On one helix of this target, a phenylalanine turns its broad, greasy ring outward, an obvious place for a binder to press against. Around it the surface changes character quickly: an arginine and a histidine further along the same helix, then a neighboring set of strands where leucines alternate with charged residues. The target is a Uma2 family endonuclease from Oscillospiraceae, and the sequence used here may be a single domain of it.

Target sequence: MAAPISGSCERIEGERVCLDVPTTSHQLVLAELIRQLTNFLEGKPCRAIPAPFEVCLFEKNTVVQPDITVICDKSKLNERGCKGAPEMVVEIISPGSLRHDRLVKFNLYQRAGVRELWLVDLASSSIEVFLLKDGLLLLHEVYTSKDTAKVNSLEGCYIEVNKVFM

The binder is an 81-residue minibinder, a small bundle of helices that meets the target with its third and fourth helices.

Starting binder sequence: NLGGLSIKELAKLAVKASKEGDEERFREVLRALGYAVENVEDVKEMISYMKKFGMPDETSVEAVIEVSRLVVKFRKEARAQ

Predicted starting complex, target first:
């Protein structure tokens, strides 16, 4: 029996769930988002880190691996990843993902206090930006390929969405 | 028919539609909630009422997400006029 090619697994309230190998479309979107974020962050204290990268939201019982994790408080970084809620998370949603699984993770980010959540939808080529308001992640803005998307957690950072979905 | 109903009344109807498996009605009520919700307090009221009438937490989260989407959609439509 060969080991899974994907090394990425999550732990959600103690239950291990291993992730599928991402598609080419997923990886191209990820690469372009990271390129734009890291270009902006050159010489700045915040870091944008692509998966695989462990984020421990609730002690050792819940460890997720967001597609992109943005961390500005370096005290949250350790040898194993991020301890506690990062400032921002990006999740790239493939067309085949299950609605229930997406809702579970959304609720985890909300409970952990993640202040900005980007849901990047490959099927519709859109980016939904949710901001934490009084304990609730509420949709702030929806961007499509004609837009320049504001990164609320990074002052002055804007994403050219048309390049993300090329 | 749903116009003018309060957040509380609409939340009650959403729970009823959900329990009856009436997806078309459920979406119709969520659409009306999209017009009625103006602020975070309205969303908190909506959630509180849905939970009181026994809507599962995951369905309540889904409803909030969909209402958020409708609020943003309607805001954009109003701005484009």
């Amino acid at each position: 029996m060969a080991a899974p090619i994907s090394g990425s697994c999550e732990r959600i309230e103690g239950e291990r769930v291993c992730l599928d190998v991402p598609t080419t479309s997923h990886q191209l979107v990820l690469a372009e988002l990271i390129r734009q974020l890291t270009n902006f962050l050159e010489g700045k204290p915040c870091r944008a880190i692509p998966a695989p990268f462990e984020v421990c939201l609730f002690e050792k019982n819940t460890v997720v691996q967001p597609d992109i994790t943005v961390i500005c408080d370096k005290s949250k970084l350790n040898e194993r990843g991020c301890k506690g809620a990062p400032e921002m998370v990006v999740e790239i949603i493939s067309p085949g993902s299950l609605r229930h699984d997406r809702l579970v993770k959304f609720n985890l980010y909300q409970r952990a206090g993640v202040r900005e959540l980007w849901l990047v939808d490959l099927a519709s080529s859109s980016i939904e930006v949710f901001l934490l308001k009084d304990g609730l992640l509420l949709l702030h803005e929806v961007y499509t390929s004609k837009d320049t998307a504001k990164v609320n957690s990074l002052e002055g950072c804007y994403i050219e969405v048309n390049k993300v979905f090329m | 028919n749903l116009g003018g109903l309060s957040i509380k009344e609409l939340a009650k109807l959403a729970v009823k539609a959900s329990k009856e498996g009436d997806e078309e009605r459920f979406r119709e009520v969520l659409r009306a909630l999209g017009y009625a919700v103006e602020n975070v307090e309205d969303v908190k009221e909506m959630i509180s009422y849905m939970k009181k009438f026994g809507m599962p937490d995951e369905t309540s989260v889904e409803a909030v997400i969909e209402v958020s989407r409708l609020v943003v959609k309607f805001r954009k439509e109003a701005r484009a006029q």

The phenylalanine is F106 of the target. In the starting model, the binder's I65 and V61, both on helix 4, rested against it. Further along helix 4, E58 and E62 faced the target's H100 and R99, while R69 and K76 faced its acids E128 and E141. Helix 3 lay over the strands, with V40, V43 and I47 near K133, L136 and L138, and K44 paired with D134. Every effect described below rests on how a structure prediction model judged the interface, so the structures and the outcomes are computed, not measured. Each round tested one or more mutations on the parent sequence, meaning the best version so far.

The opening round combined E58G+S68A+K76R, all on helix 4. In the parent sequence, E58 hydrogen-bonded to the target's H100 and lay against it, S68 touched L139, and K76 formed a salt bridge with E141 plus a hydrogen bond to the backbone of V142. The binder with E58G+S68A+K76R was predicted to underperform the parent sequence by a wide margin, so the parent stayed. The model could no longer place the binder with confidence, leaving no new contacts to read. Glycine has no side chain to reach H100, which may have contributed, but three changes at once leave the blame unassigned.

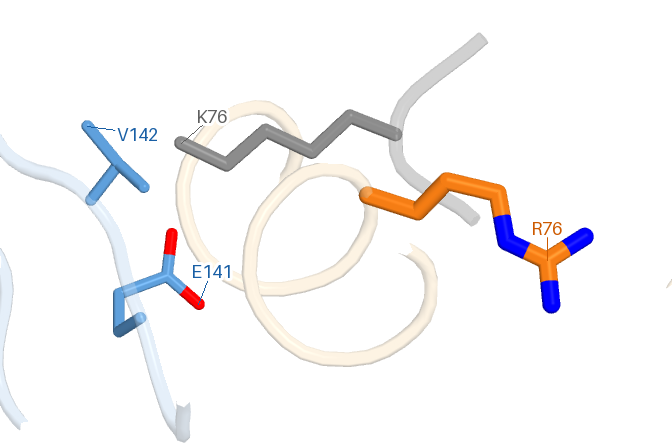
K76R, laid onto the parent's pose, beside the target's E141 and V142, with the old side chain in gray, the new one in orange and the target in blue. In every panel, a dashed line is a polar contact in that particular model; some don't hold up in repeat predictions, and the text doesn't count them.

Next came E62V, a single mutation in the middle of helix 4. E62 made a salt bridge with the target's R99 and also rested on L103. Affinity for the target after E62V was predicted to be greatly reduced, and the parent sequence was kept. Here too the model lost a dependable placement for the binder. The likely reason is that valine, though it could still suit L103, has no polar group to offer R99.

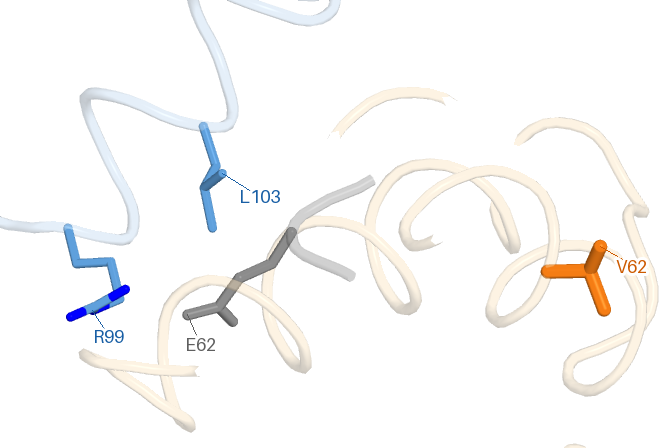
E62V, laid onto the parent's pose, facing R99 and L103 of the target.

The following round joined S48A+S60I+S68T. S48 on helix 3 and S60 on helix 4 had no lasting contact with the target, while S68 on helix 4 sat against L139. Think of S48A+S60I+S68T as a large predicted downgrade to binding; the parent sequence carried on unchanged. With no trustworthy pose for the variant, the contacts could not say which mutation did the harm. Two of the three positions lay away from the target, so effects within the binder itself are possible, but nothing here isolates them.

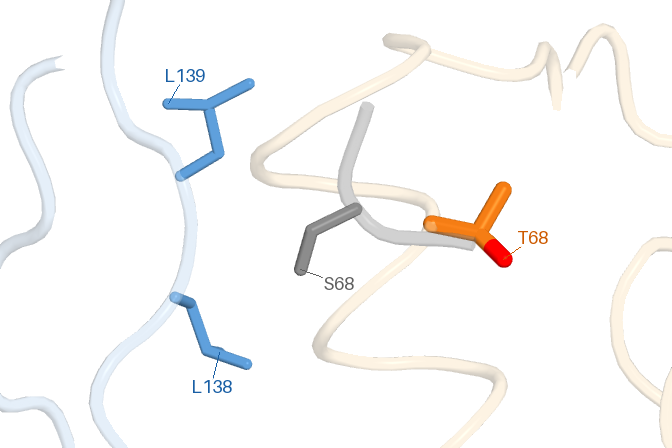
S68T, laid onto the parent's pose, near L138 and L139 of the target.

R69N then tested a charged position on helix 4. R69 formed a salt bridge with the target's E128, and its long side chain also lay along E128 and L139. The binder with R69N was predicted to be a far weaker hit than the parent sequence, which remained in place. The model gave no reliable arrangement for the complex. Asparagine is polar but shorter and uncharged, so the loss of the pairing with E128 is a reasonable explanation.

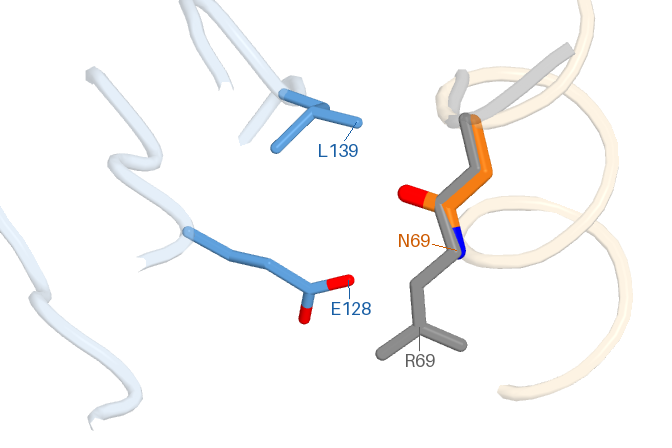
R69N beside E128 and L139 of the target.

K76S was tried toward the far end of helix 4. K76 held a salt bridge with the target's E141 and a hydrogen bond to the backbone of V142. With K76S, this binder was predicted to grip the target far worse, and the parent sequence stood. Once more the predicted placement fell apart. Serine is small and carries no charge, so it probably could not replace the attraction to E141.

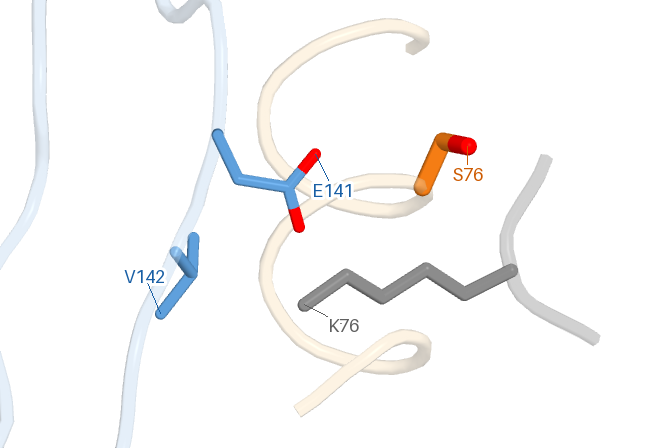
K76S, laid onto the parent's pose, near E141 and V142 of the target.

Attention moved to helix 3 with V40Y. V40 was a compact, greasy residue resting on the target's K133 and L138. The binder with V40Y was predicted to underperform the parent sequence by a wide margin, and the mutation was dropped. Y40 still touched both K133 and L138, but the binder's R69 no longer lay against E128. Tyrosine is much larger than valine, so crowding that disturbed the neighboring contacts is a plausible cause.

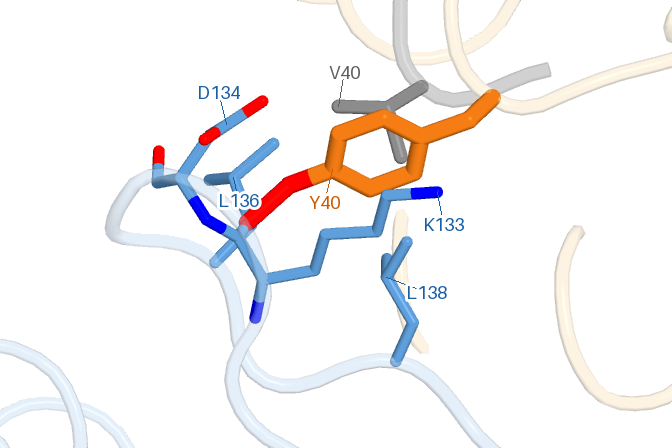
V40Y over K133, D134, L136 and L138 of the target.

R69K returned to helix 4 with a gentler swap. R69 was still paired with the target's E128 and resting on both E128 and L139. Affinity for the target after R69K was predicted to be reduced, plainly though not drastically, and arginine was retained. K69 kept the salt bridge with E128 and the contact with L139, but no longer lay along E128 as well. Lysine keeps the positive charge but lacks arginine's broad, flat charged group, which may be why it fell short.

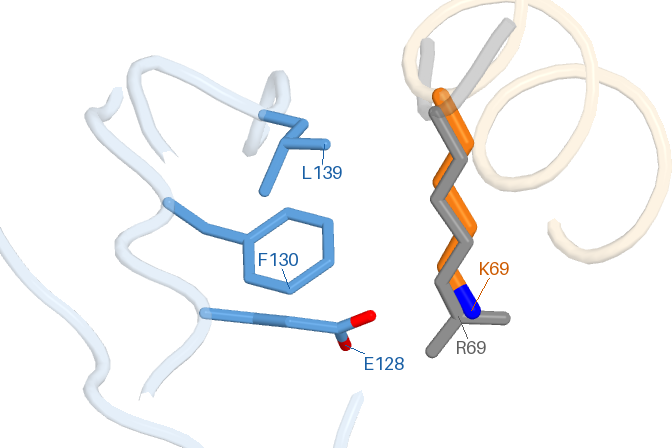
R69K near E128, F130 and L139 of the target.

V40F revisited helix 3. V40 again started from its contacts with the target's K133 and L138. Think of V40F as a plain predicted downgrade to binding; valine remained in the parent sequence. Curiously, F40 touched more of the target, adding D134 and L136 to the original two residues. The extra contact evidently did not pay for itself in the prediction, and the sheer size of the ring is the likeliest problem.

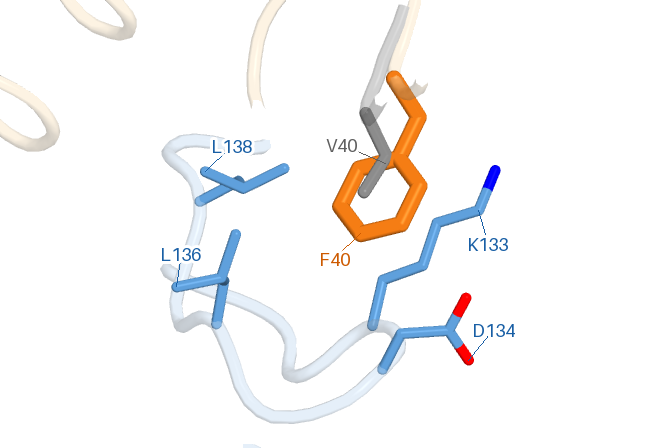
V40F over K133, D134, L136 and L138 of the target.

I47V trimmed a greasy residue on helix 3. I47 rested on the target's L136. The binder with I47V was predicted to be a stronger hit than the parent sequence, so V47 became part of the new parent. The contacts do not explain the gain: V47 no longer had any steady contact with the target. A slightly smaller side chain may have let the helix settle more comfortably, but that is only a guess.

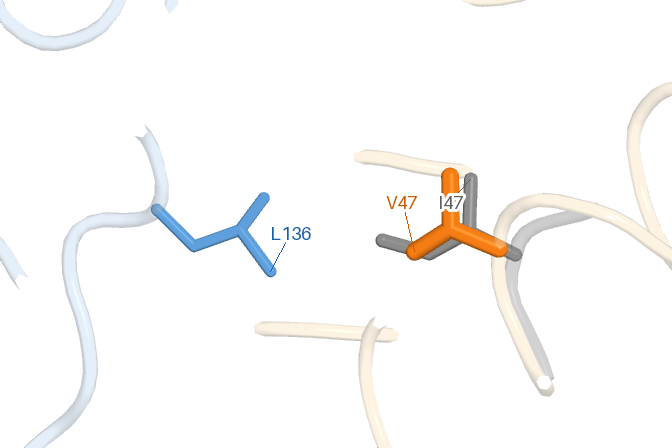
I47V beside L136 of the target.

I65S was then tested on helix 4, on top of I47V. I65 was one of the residues covering F106, and it also rested on F130. With I65S, this binder was predicted to grip the target far worse, and isoleucine was restored. S65 only grazed the two phenylalanines, and the binder's V40 lost its contact with L138. A small polar side chain is a poor match for two aromatic rings, which probably accounts for much of the drop.

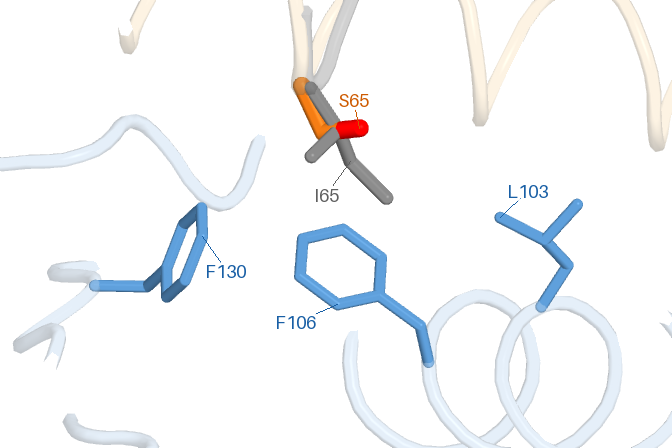
I65S facing L103, F106 and F130 of the target.

V61L enlarged another helix 4 residue near the same phenylalanine. V61 touched the target's F106 and N107. The binder with V61L was predicted to outbind the parent sequence, and L61 joined V47 in the new parent. L61 kept both earlier contacts and added L103, while V40 on helix 3 picked up a contact with D134. Leucine's longer greasy side chain probably covered more of this mostly nonpolar patch.

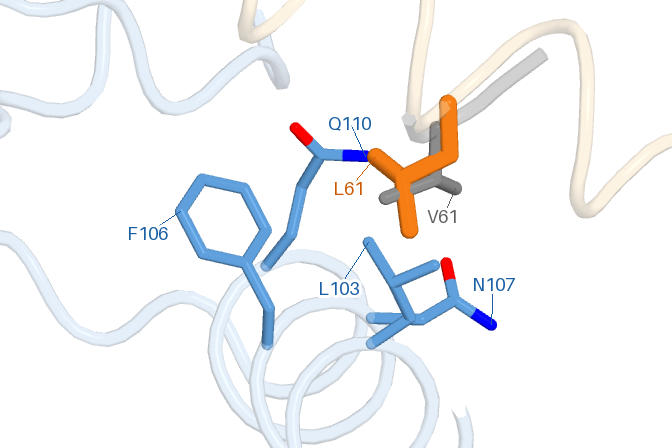
V61L among L103, F106, N107 and Q110 of the target.

V43E placed an acid on helix 3. In the current parent, V43 rested on the target's L136 and L138. Affinity for the target after V43E was predicted to be greatly reduced, and V43 was kept. E43 touched only L138. Nearby, K44 gained contact with D134, but L61 lost L103 and S68 lost L138. A negative charge set against leucines has little to gain there, which likely explains the penalty.

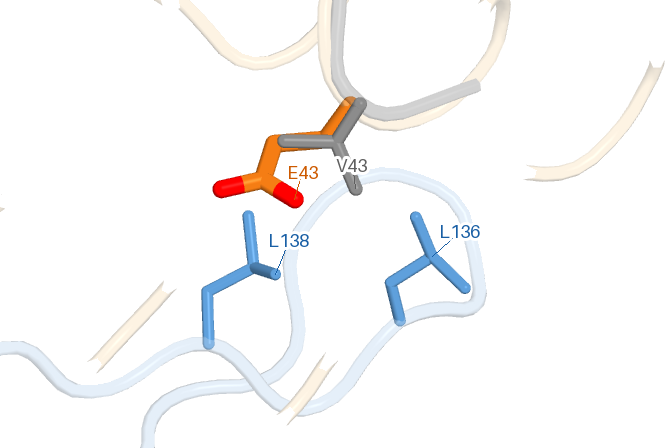
V43E next to L136 and L138 of the target.

The next round combined V43Y+E62Y+K73R. V43 on helix 3 rested on the target's L136 and L138; E62 on helix 4 had its salt bridge with R99 and its contact with L103; K73, also on helix 4, had no steady contact. Think of V43Y+E62Y+K73R as a predicted upgrade to binding, and all three were carried forward. Y43 kept L138 but not L136. Y62 replaced the salt bridge with a hydrogen bond to R99 and rested on both R99 and L103. R73 still touched nothing on the target. Elsewhere, R69 regained its packing against E128 and V40 lost L138. Tyrosine's mix of aromatic ring and polar group seems well suited to R99 beside L103, though the round does not show which mutation earned the gain.

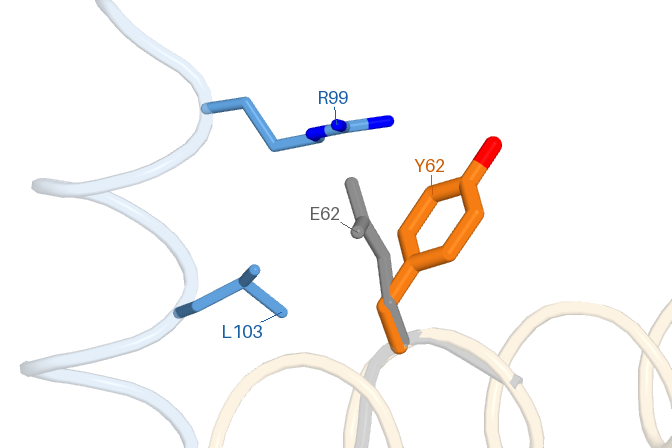
E62Y facing R99 and L103 of the target.

S68D put a charge in the middle of helix 4. In the new parent, S68 rested on the target's L138 and L139, and its side chain hydrogen-bonded to the backbone of L139. The binder with S68D was predicted to be a far weaker hit than the parent sequence, which kept its serine. The model could not settle on a believable pose. Aspartate is only a little larger than serine, so its negative charge beside the leucines is the more likely culprit.

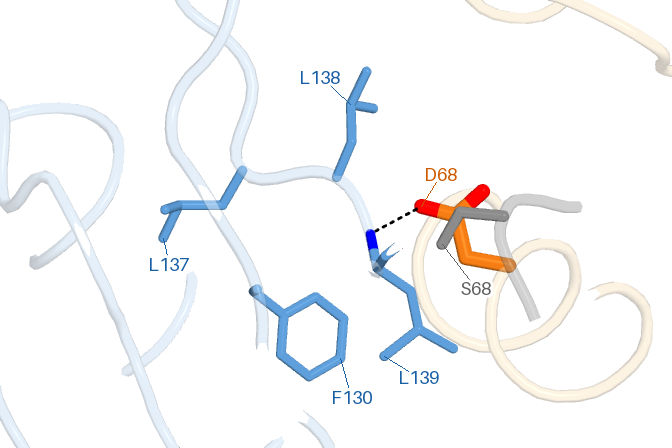
S68D near F130, L137, L138 and L139 of the target.

M50L exchanged one greasy residue for another on helix 3. M50 had no lasting contact with the target. With M50L, this binder was predicted to grip the target about the same, and the parent sequence was left as it was. L50 made no steady contact either. A like-for-like swap away from the interface would be expected to change little.

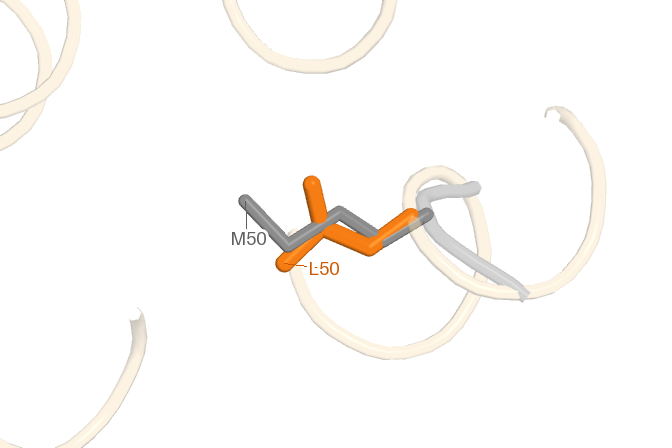
M50L on helix 3, with no target residue close enough to be drawn.

Another triple followed: E41N+I65L+S68L. E41 on helix 3 sat close to the target's D134, an acid near an acid. I65 covered F106 and F130, and S68 touched L138 and L139 while hydrogen-bonding to the backbone of L139. The binder with E41N+I65L+S68L was predicted to underperform the parent sequence by a wide margin, and none of the three was kept. N41 had no steady contact, L65 still covered both phenylalanines, and L68 only skimmed L137 and L139. Y43 gained L136, but V40 lost D134. Leucine cannot make serine's hydrogen bond, a likely contributor, yet the mutations were never separated.

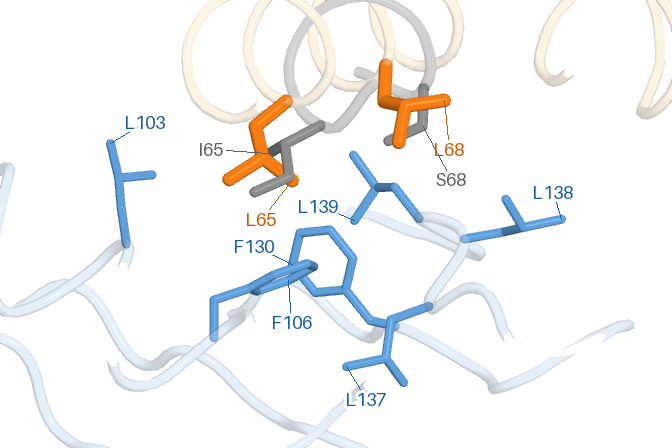
I65L and S68L near L103, F106, F130, L137, L138 and L139 of the target.

K44M removed a charge from helix 3. K44 formed a salt bridge with the target's D134. Affinity for the target after K44M was predicted to be essentially unchanged, so the parent sequence kept its lysine. M44 made only slight contact with D134 and L136. The salt bridge at this edge may therefore contribute little overall, with methionine's greasy side chain perhaps making up for its loss.

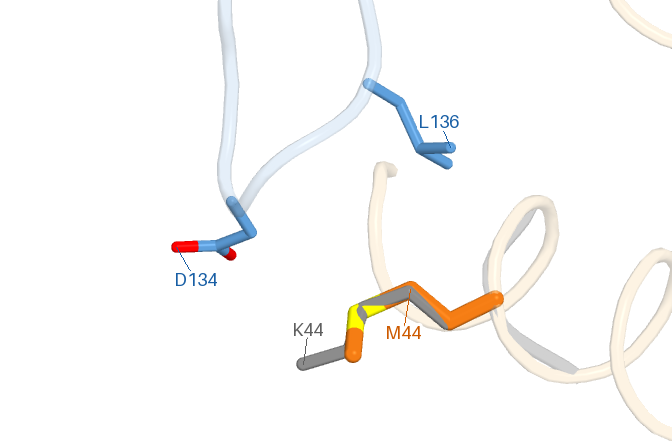
K44M beside D134 and L136 of the target.

The overall best was the version reached with V43Y+E62Y+K73R, which also carried I47V and V61L. It was predicted to bind far better than the starting sequence, with a confidently modelled interface.

Best binder sequence: NLGGLSIKELAKLAVKASKEGDEERFREVLRALGYAVENVEDYKEMVSYMKKFGMPDETSLYAVIEVSRLVVRFRKEARAQ

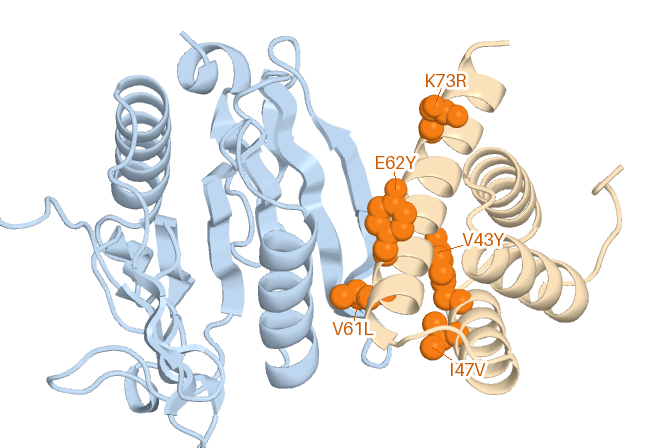
The whole complex, with the target in pale blue, the binder in pale orange, and the side chains that differ from the starting sequence shown as orange spheres.

What does this target want from a binder? The predictions favor a greasy core on helix 4, facing F106. Position 65 needs a nonpolar side chain: serine there was costly, and isoleucine is the safe choice, since leucine was tried only in a losing combination. Position 61 favors leucine over valine, reaching L103 as well as F106 and N107.

Around that core, polar partners matter. Position 62 should offer R99 something polar while still covering L103. Glutamate did this, tyrosine did it within a winning combination, and valine failed. Position 69 favors arginine opposite E128; lysine was weaker and asparagine much worse. Position 76 favors lysine near E141, with serine a poor substitute and arginine untested on its own. E58 is worth keeping for its contacts with H100, although its replacement was never tested alone. At position 68, serine suits the leucine strand and the backbone of L139. Aspartate was clearly unfavorable, while alanine, threonine and leucine appeared only in losing groups.

On helix 3, position 40 favors compact valine over large aromatic rings, even when those rings touch more of the target. Position 43 should avoid a negative charge against L136 and L138; tyrosine is acceptable there in the winning combination. Valine at position 47 was favored for reasons the contacts do not reveal. The lysine at position 44 looks optional, since methionine did about as well. The broader lesson is to match greasy with greasy and charge with opposite charge, and not to assume that more contact means a better predicted binder.